Engineer: The target is a DUF2922 domain-containing protein: METLRYTYLYEVISTGEKSEFSQMATSKEEAAALIVARIADLEFTGEEDIKLGDLIAISKQVGDNYVACEGCAS

The starting antibody Fv, numbered sequentially along each chain, is: VH: EVQLVQSGAEVKKPGESLKISCKGSGYTFTKYSIGWVRQMPGKGLEWMGIINPHNSKTRYSPSFQGQVTISADKSISTAYLQWSSLKASDTAMYYCARISRRGEGPMFWGQGTLVTVSS VL: DIVMTQSPDSLAVSLGERATINCKSSQSLLYDGDDKNYLAWYQQKPGQPPKLLIYWASTRASGVPDRFSGSGSGTDFTLTISSLQAEDVAVYYCQQSYSLPLTFGQGTKVEIK

A model of the two together, with the target as the first chain:
Amino acid sequence: METLRYTYLYEVISTGEKSEFSQMATSKEEAAALIVARIADLEFTGEEDIKLGDLIAISKQVGDNYVACEGCAS
Amino acid sequence: EVQLVQSGAEVKKPGESLKISCKGSGYTFTKYSIGWVRQMPGKGLEWMGIINPHNSKTRYSPSFQGQVTISADKSISTAYLQWSSLKASDTAMYYCARISRRGEGPMFWGQGTLVTVSS
Amino acid sequence: DIVMTQSPDSLAVSLGERATINCKSSQSLLYDGDDKNYLAWYQQKPGQPPKLLIYWASTRASGVPDRFSGSGSGTDFTLTISSLQAEDVAVYYCQQSYSLPLTFGQGTKVEIK
Repeated sequence: METLRYTYLYEVISTGEKSEFSQMATSKEEAAALIVARIADLEFTGEEDIKLGDLIAISKQVGDNYVACEGCAS
Repeated sequence: EVQLVQSGAEVKKPGESLKISCKGSGYTFTKYSIGWVRQMPGKGLEWMGIINPHNSKTRYSPSFQGQVTISADKSISTAYLQWSSLKASDTAMYYCARISRRGEGPMFWGQGTLVTVSS
Repeated sequence: DIVMTQSPDSLAVSLGERATINCKSSQSLLYDGDDKNYLAWYQQKPGQPPKLLIYWASTRASGVPDRFSGSGSGTDFTLTISSLQAEDVAVYYCQQSYSLPLTFGQGTKVEIK
């Protein structure tokens, strides 16, 4: 199982804040769960307050850089 | 312009209750959390707790859990820090701060409220 | 809780000289999802609230003079004042925002030598 960086859009329902956030994970499903938990913590709110949007990027760490990972989406 | 204005200094006796305030202006109050910081005389800074004023969810630092109540009234853009029974050890300067997003430190701070508790 | 330890506790530096303050955290502040270190530096003068200088370890806050810079990653961080000015006499704090509770270092007092 390869660890990749997944980038999702999200919205904080209570504030209307919209942004993107990235997470290293072994699947898009794992990344989604970890992002929701992290953003809820960073926004001092519950996971139910976080609306996850589209997966907009998958990238692989190569040295000190991240490069687009074509074909990494399942 | 973003401002946080705190209530004035307080002189109290042990056992009395107290509620101090922090009023935010120049921004949408419910879009940012408010944190409270204690600074005992001659000592460093300590985070006490943080409130999300939209949903009133509050996170306390462990040493302050059960010792104070943090609340907010979003209709008047005000956060509160409250003691049911003050102790002499509560003598300190208390700051509120608007918590920035995504791990940026708070850039906007209240002017501080000095609380003196003595018999 | 993440413990933040500053060194030295106090520092005396001649005007125009470099001041260096170190901060160590009891665990890494680097979040691998966004590659940010959740570390900030504050300046506090007597009778005033803290003033944010640096966030994400090395990003200077708006309006902060260029002589202030932050560096480091993981558990070891440094605040540098490249040419100390008289108005820089203050207590400096590091603070982590990686996890709750948010915690400060004990502070470093900077004085003119």

Analyst: All structures and outcomes here are model predictions, not experimental measurements.

Engineer: The first design combines VH I99L with VL Y38L and Y98D. VH I99 rests against target F44, VL Y38 against target L42, and the VL Y98 backbone hydrogen-bonds to target R38. What happens?

Analyst: Predicted binding is reduced. VH L99 still meets F44 and VL D98 adds a salt bridge to R38, but VL L38 only grazes the target. Losing the tyrosine's broad surface may outweigh the new charge pair.

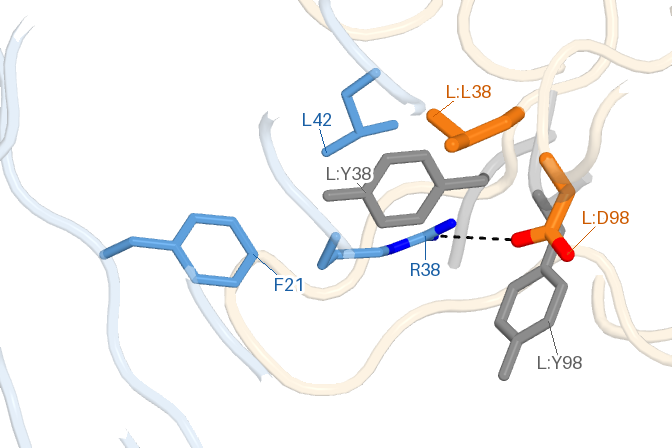
VL Y38L and Y98D near target F21, R38 and L42, with old side chains gray, new ones orange and the target blue. Throughout, dashed lines are the polar contacts of just the one model drawn; the description keeps to bonds found in a majority of the models.

Engineer: What about VH N55Y with VL D35F? VH N55 hydrogen-bonds to target T45, and VL D35 forms a salt bridge with target R5.

Analyst: Predicted binding is essentially unchanged, so the parent sequence stays. VH Y55 reaches target S14 and hydrogen-bonds to D49, while VL F35 lies against target R5 and Y66. The new contacts seem to offset the lost ones.

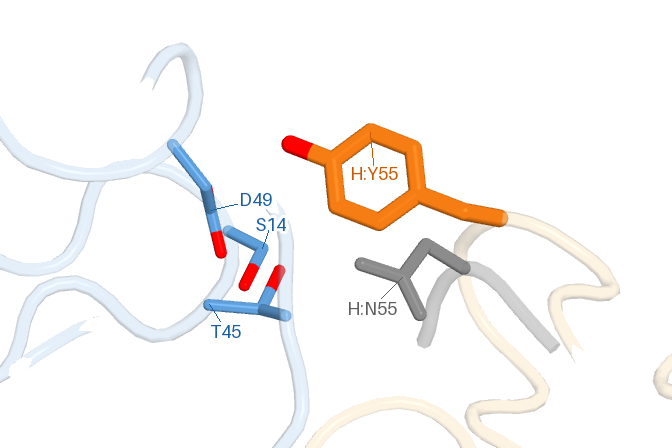
VH N55Y beside target S14, T45 and D49.

Engineer: And VL D34F? This CDR-L1 aspartate only brushes target F21 and S22.

Analyst: It is far less likely to bind, by the model, and no reliable pose emerges. Such light contacts don't explain that; perhaps the loop needs a small polar residue to hold its shape.

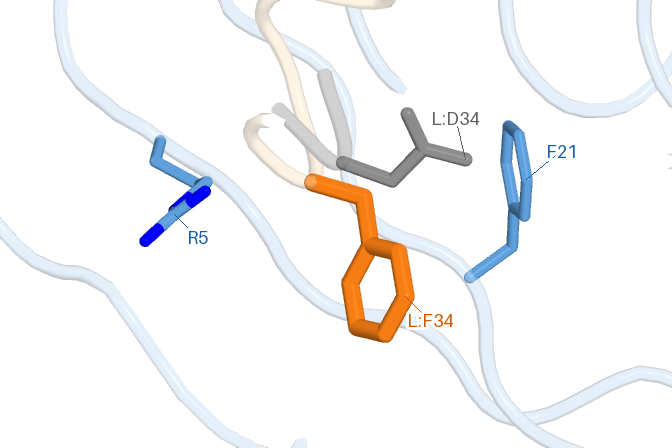
VL D34F overlaid on the parent's pose, near target R5 and F21.

Engineer: In CDR-H3, VH R102 hydrogen-bonds to target Y10 and S19 and lies against F21. How does R102D fare?

Analyst: It is predicted to bind worse. The aspartate makes no lasting contact, probably because it is too short, and its charge may suit this acidic target poorly.

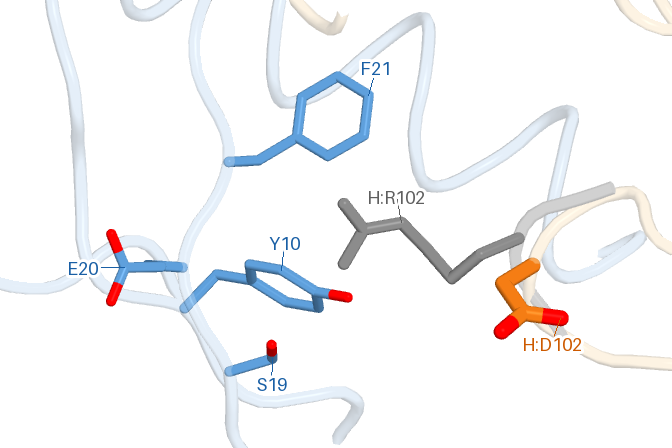
VH R102D with target Y10, S19, E20 and F21.

Engineer: VH R59 pairs with target D41 and hydrogen-bonds to the T45 backbone. What does R59Q do?

Analyst: Predicted binding stays about level, and the mutation isn't kept. Glutamine gives up both interactions, suggesting they contribute little. A salt bridge exposed to water often barely repays the cost of shedding that water.

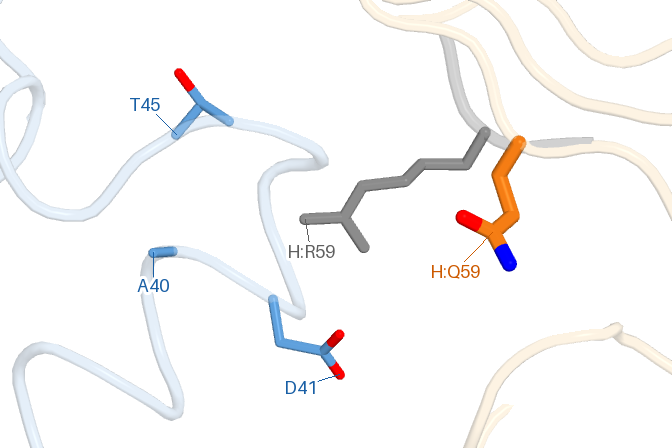
VH R59Q near target A40, D41 and T45.

Engineer: Next is VH G103R, at a CDR-H3 glycine with no consistent target contact.

Analyst: Predicted binding is improved, and this becomes the parent sequence. The arginine forms a salt bridge with target D41, hydrogen-bonds to its backbone and lies along L42. Its charged tip and long stem appear well matched to this acidic and hydrophobic stretch of helix. VH N52 also gains a hydrogen bond to the target F44 backbone.

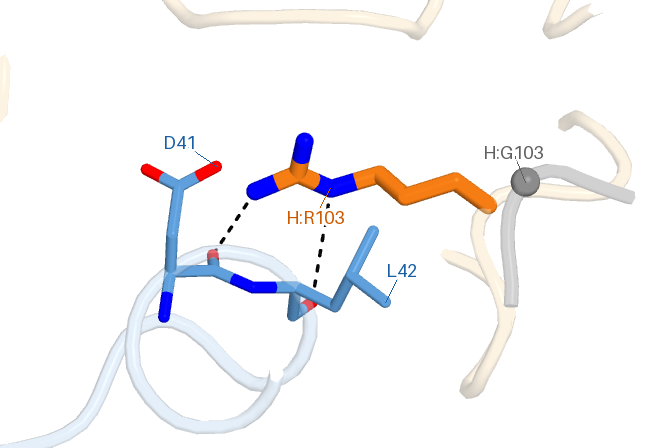
VH G103R beside target D41 and L42.

Engineer: Now VH K57P with VL Y31F. VH K57 leans on target F44; VL Y31 sits against target F21 and R38 and hydrogen-bonds to Q23.

Analyst: The pair is less likely to bind, by the model. VL F31 keeps the packing but lacks the hydroxyl for Q23, and VH P57 hardly reaches F44. Either loss could be responsible.

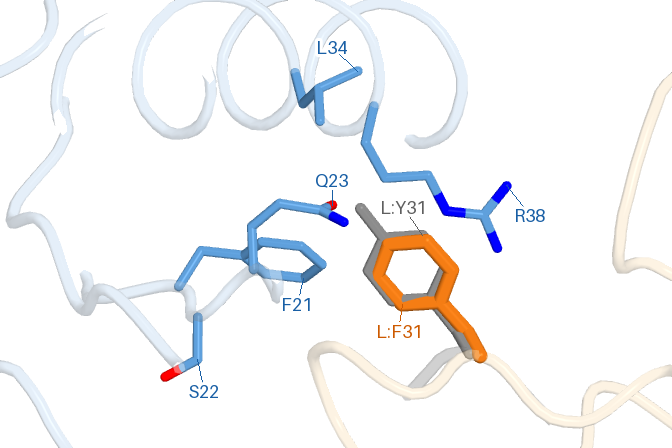
VL Y31F among target F21, S22, Q23, L34 and R38.

Engineer: VL G33 hydrogen-bonds through its backbone to target R5. What comes of G33W?

Analyst: Predicted binding falls sharply. Tryptophan finds target F21 and L42, but the R5 bond goes, as does the one between VL Y98 and target R38. Glycine may permit a loop shape that a bulky residue disrupts.

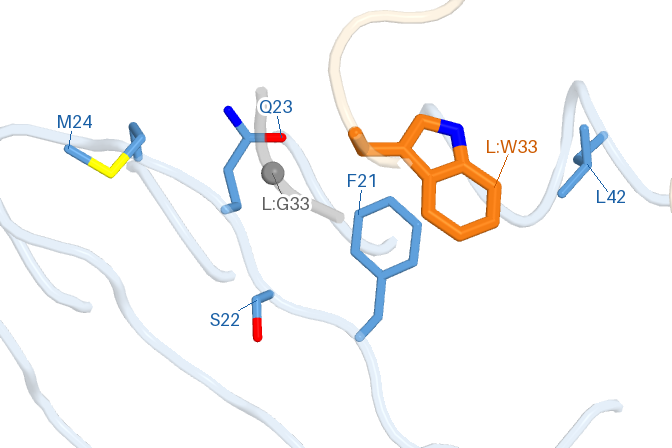
VL G33W with target F21, S22, Q23, M24 and L42.

Engineer: How about VH T58I, in CDR-H2? The threonine just skims target F44.

Analyst: This design is predicted to bind better and is carried forward. Isoleucine touches F44 just as lightly, so the contacts offer no explanation.

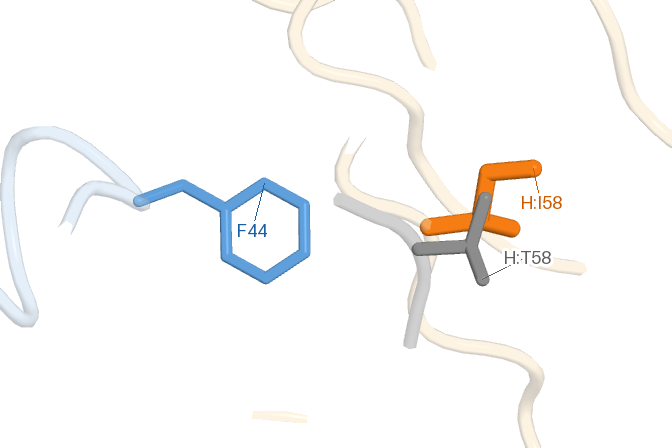
VH T58I near target F44.

Engineer: Take VH S33P, P53L and R101K together. S33 grazes target E43 and F44, P53 makes no regular contact, and R101 forms salt bridges with target E17 and E43.

Analyst: They are predicted to bind much worse. VH P33 settles against F44 and L53 stays clear, but K101 scarcely reaches either glutamate. Arginine's reach and broad tip may matter beyond its charge, though the proline changes could also distort the loops.

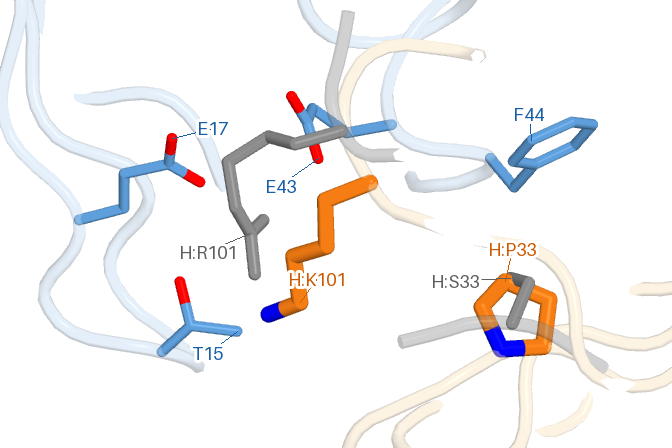
VH R101K and S33P with target T15, E17, E43 and F44.

Engineer: What of VH K57L with S100E? K57 rests on target F44, and S100 has no stable contact.

Analyst: The model finds this more likely to bind, and both mutations join the parent sequence. VH L57 covers target F44 and T45, while E100 stays off the target and R101 loses its E17 salt bridge. Leucine plausibly suits the hydrophobic patch, but its effect isn't isolated.

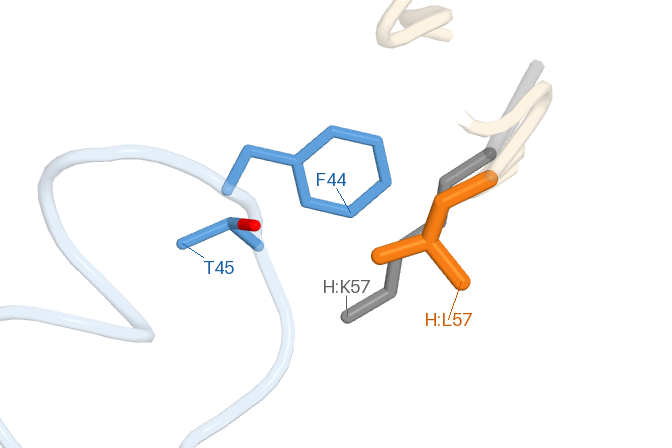
VH K57L beside target F44 and T45.

Engineer: Then VH R101I with VL Y31G and D35S. VH R101 touches target T15 and E17 and pairs with E43. VL Y31 contacts target F21, Q23 and R38, and VL D35 now hydrogen-bonds to target Y66.

Analyst: Predicted binding is reduced. VH I101 retains only E17, and both new VL residues lose touch with the target. The missing salt bridge and aromatic ring are likely causes.

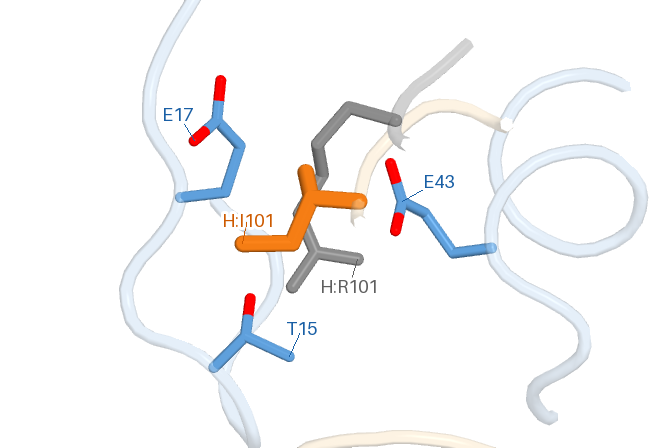
VH R101I with target T15, E17 and E43.

Engineer: Consider VH R102G with VL G33E and D34Y. VH R102 and VL D34 both lie against target F21, while the VL G33 and D34 backbones bond to target R5 and S22, respectively.

Analyst: The design is much less likely to bind, by the model, with no trustworthy pose to inspect. Other single mutations at each position also lowered predicted binding, so all three may contribute.

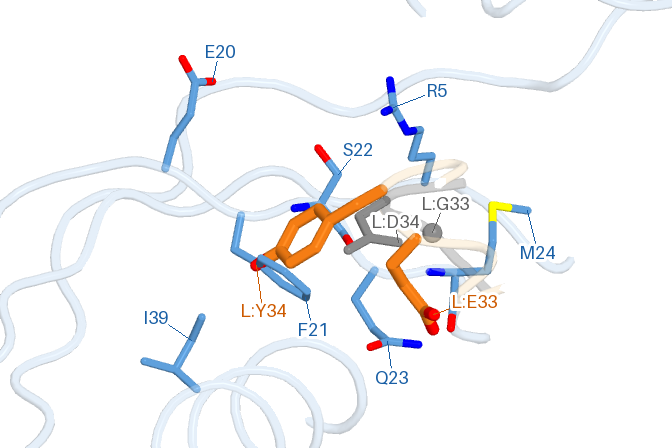
VL G33E and D34Y overlaid on the parent's pose, with target R5, E20, F21, S22, Q23, M24 and I39.

Engineer: And VH K31R with S33N, in CDR-H1? K31 touches target T15 and hydrogen-bonds to its backbone; S33 brushes target E43 and F44.

Analyst: That is predicted to bind worse. VH R31 switches to a salt bridge with target E17, and N33 bonds to the E43 backbone. However, VL D32 and G33 lose their hold on target Q23, M24 and R5, suggesting that the whole binder shifts.

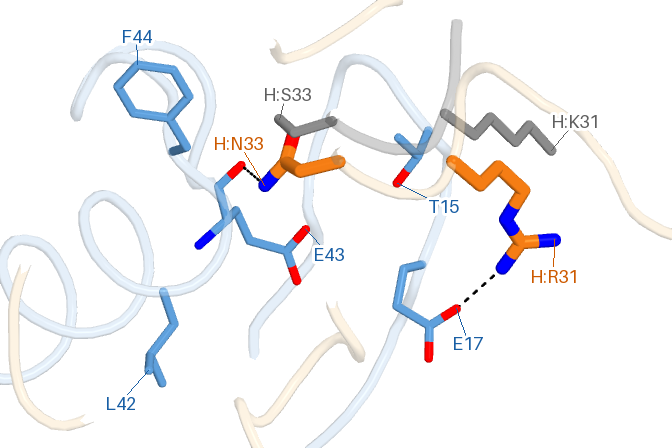
VH K31R and S33N with target T15, E17, L42, E43 and F44.

Engineer: Suppose VH K31R comes with VH E104I and P106N. K31 holds target T15, and the other two, in CDR-H3, have no persistent contact.

Analyst: Predicted binding is improved, and all three enter the parent sequence. VH R31 keeps the T15 contacts, while I104 and N106 remain off the target, so the gain has no clear source. The earlier setback with K31R may reflect its partner, S33N.

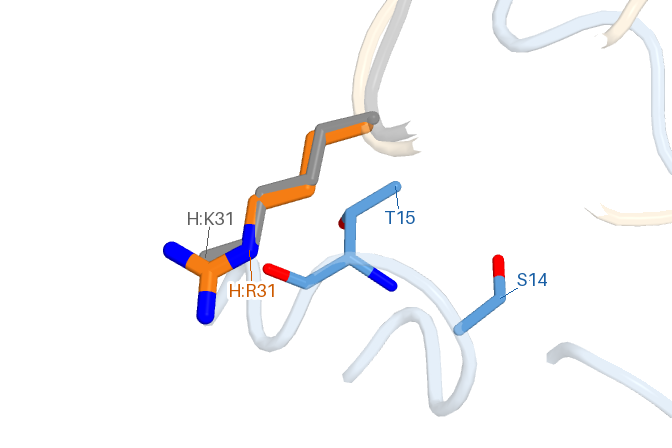
VH K31R beside target S14 and T15.

Engineer: What about VH I50M, N52I and I58V? I50 and N52 press on target F44, N52 also bonds to its backbone, and I58 grazes it.

Analyst: Predicted binding is greatly reduced. VH M50 and I52 still meet F44, but the hydrogen bond is gone, V58 loses contact, and L57 and R59 come away from F44. This pocket seems to need a precise fit as well as hydrophobicity.

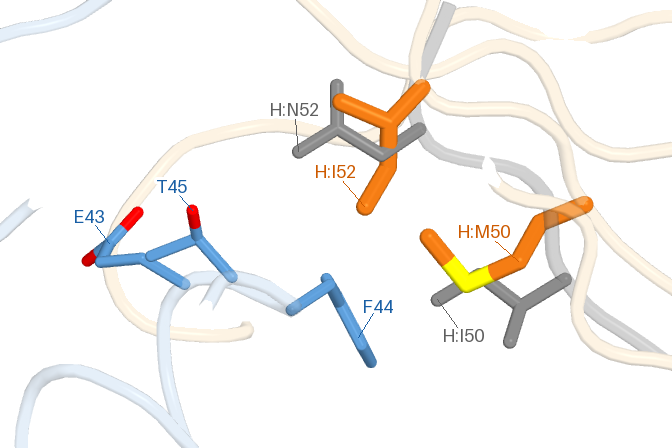
VH N52I and I50M with target E43, F44 and T45.

Engineer: Which design comes out best overall?

Analyst: The one carrying VH K31R, K57L, T58I, S100E, G103R, E104I and P106N, with VL unchanged. It is predicted to bind far better than the start, with a confidently modelled interface: VH: EVQLVQSGAEVKKPGESLKISCKGSGYTFTRYSIGWVRQMPGKGLEWMGIINPHNSLIRYSPSFQGQVTISADKSISTAYLQWSSLKASDTAMYYCARIERRRIGNMFWGQGTLVTVSS VL: DIVMTQSPDSLAVSLGERATINCKSSQSLLYDGDDKNYLAWYQQKPGQPPKLLIYWASTRASGVPDRFSGSGSGTDFTLTISSLQAEDVAVYYCQQSYSLPLTFGQGTKVEIK

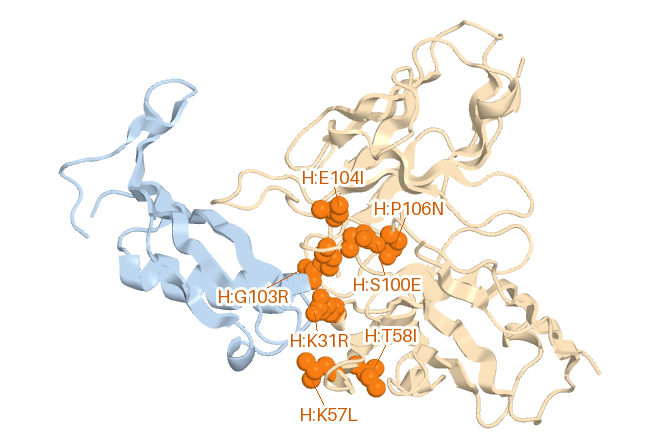
The final complex, target pale blue and binder pale orange, with side chains that differ from the start as orange spheres.

Engineer: So what does this target want from a binder?

Analyst: The predictions favor surrounding target F44 with hydrophobic side chains at VH I50, VH L57 and VL L100, with VH N52 bonding to its backbone. They favor arginines in CDR-H3: VH R101 for target E43, R102 for Y10, S19 and F21, and R103 for D41 and L42. Isoleucine at VH 58 is preferred to threonine, for unclear reasons.

In CDR-L1, they favor tyrosines at VL 31 and 38 against target F21, R38 and L42, and keeping VL D32, G33 and D34, whose backbones bond to target R5 and the S22 to M24 strand. VH 55, VH 59 and VL 35 look more tolerant.

The predictions argue against bulky residues at VL 33 or 34, shortening the CDR-H3 arginines, and trading established hydrogen bonds around F44 for hydrophobic bulk.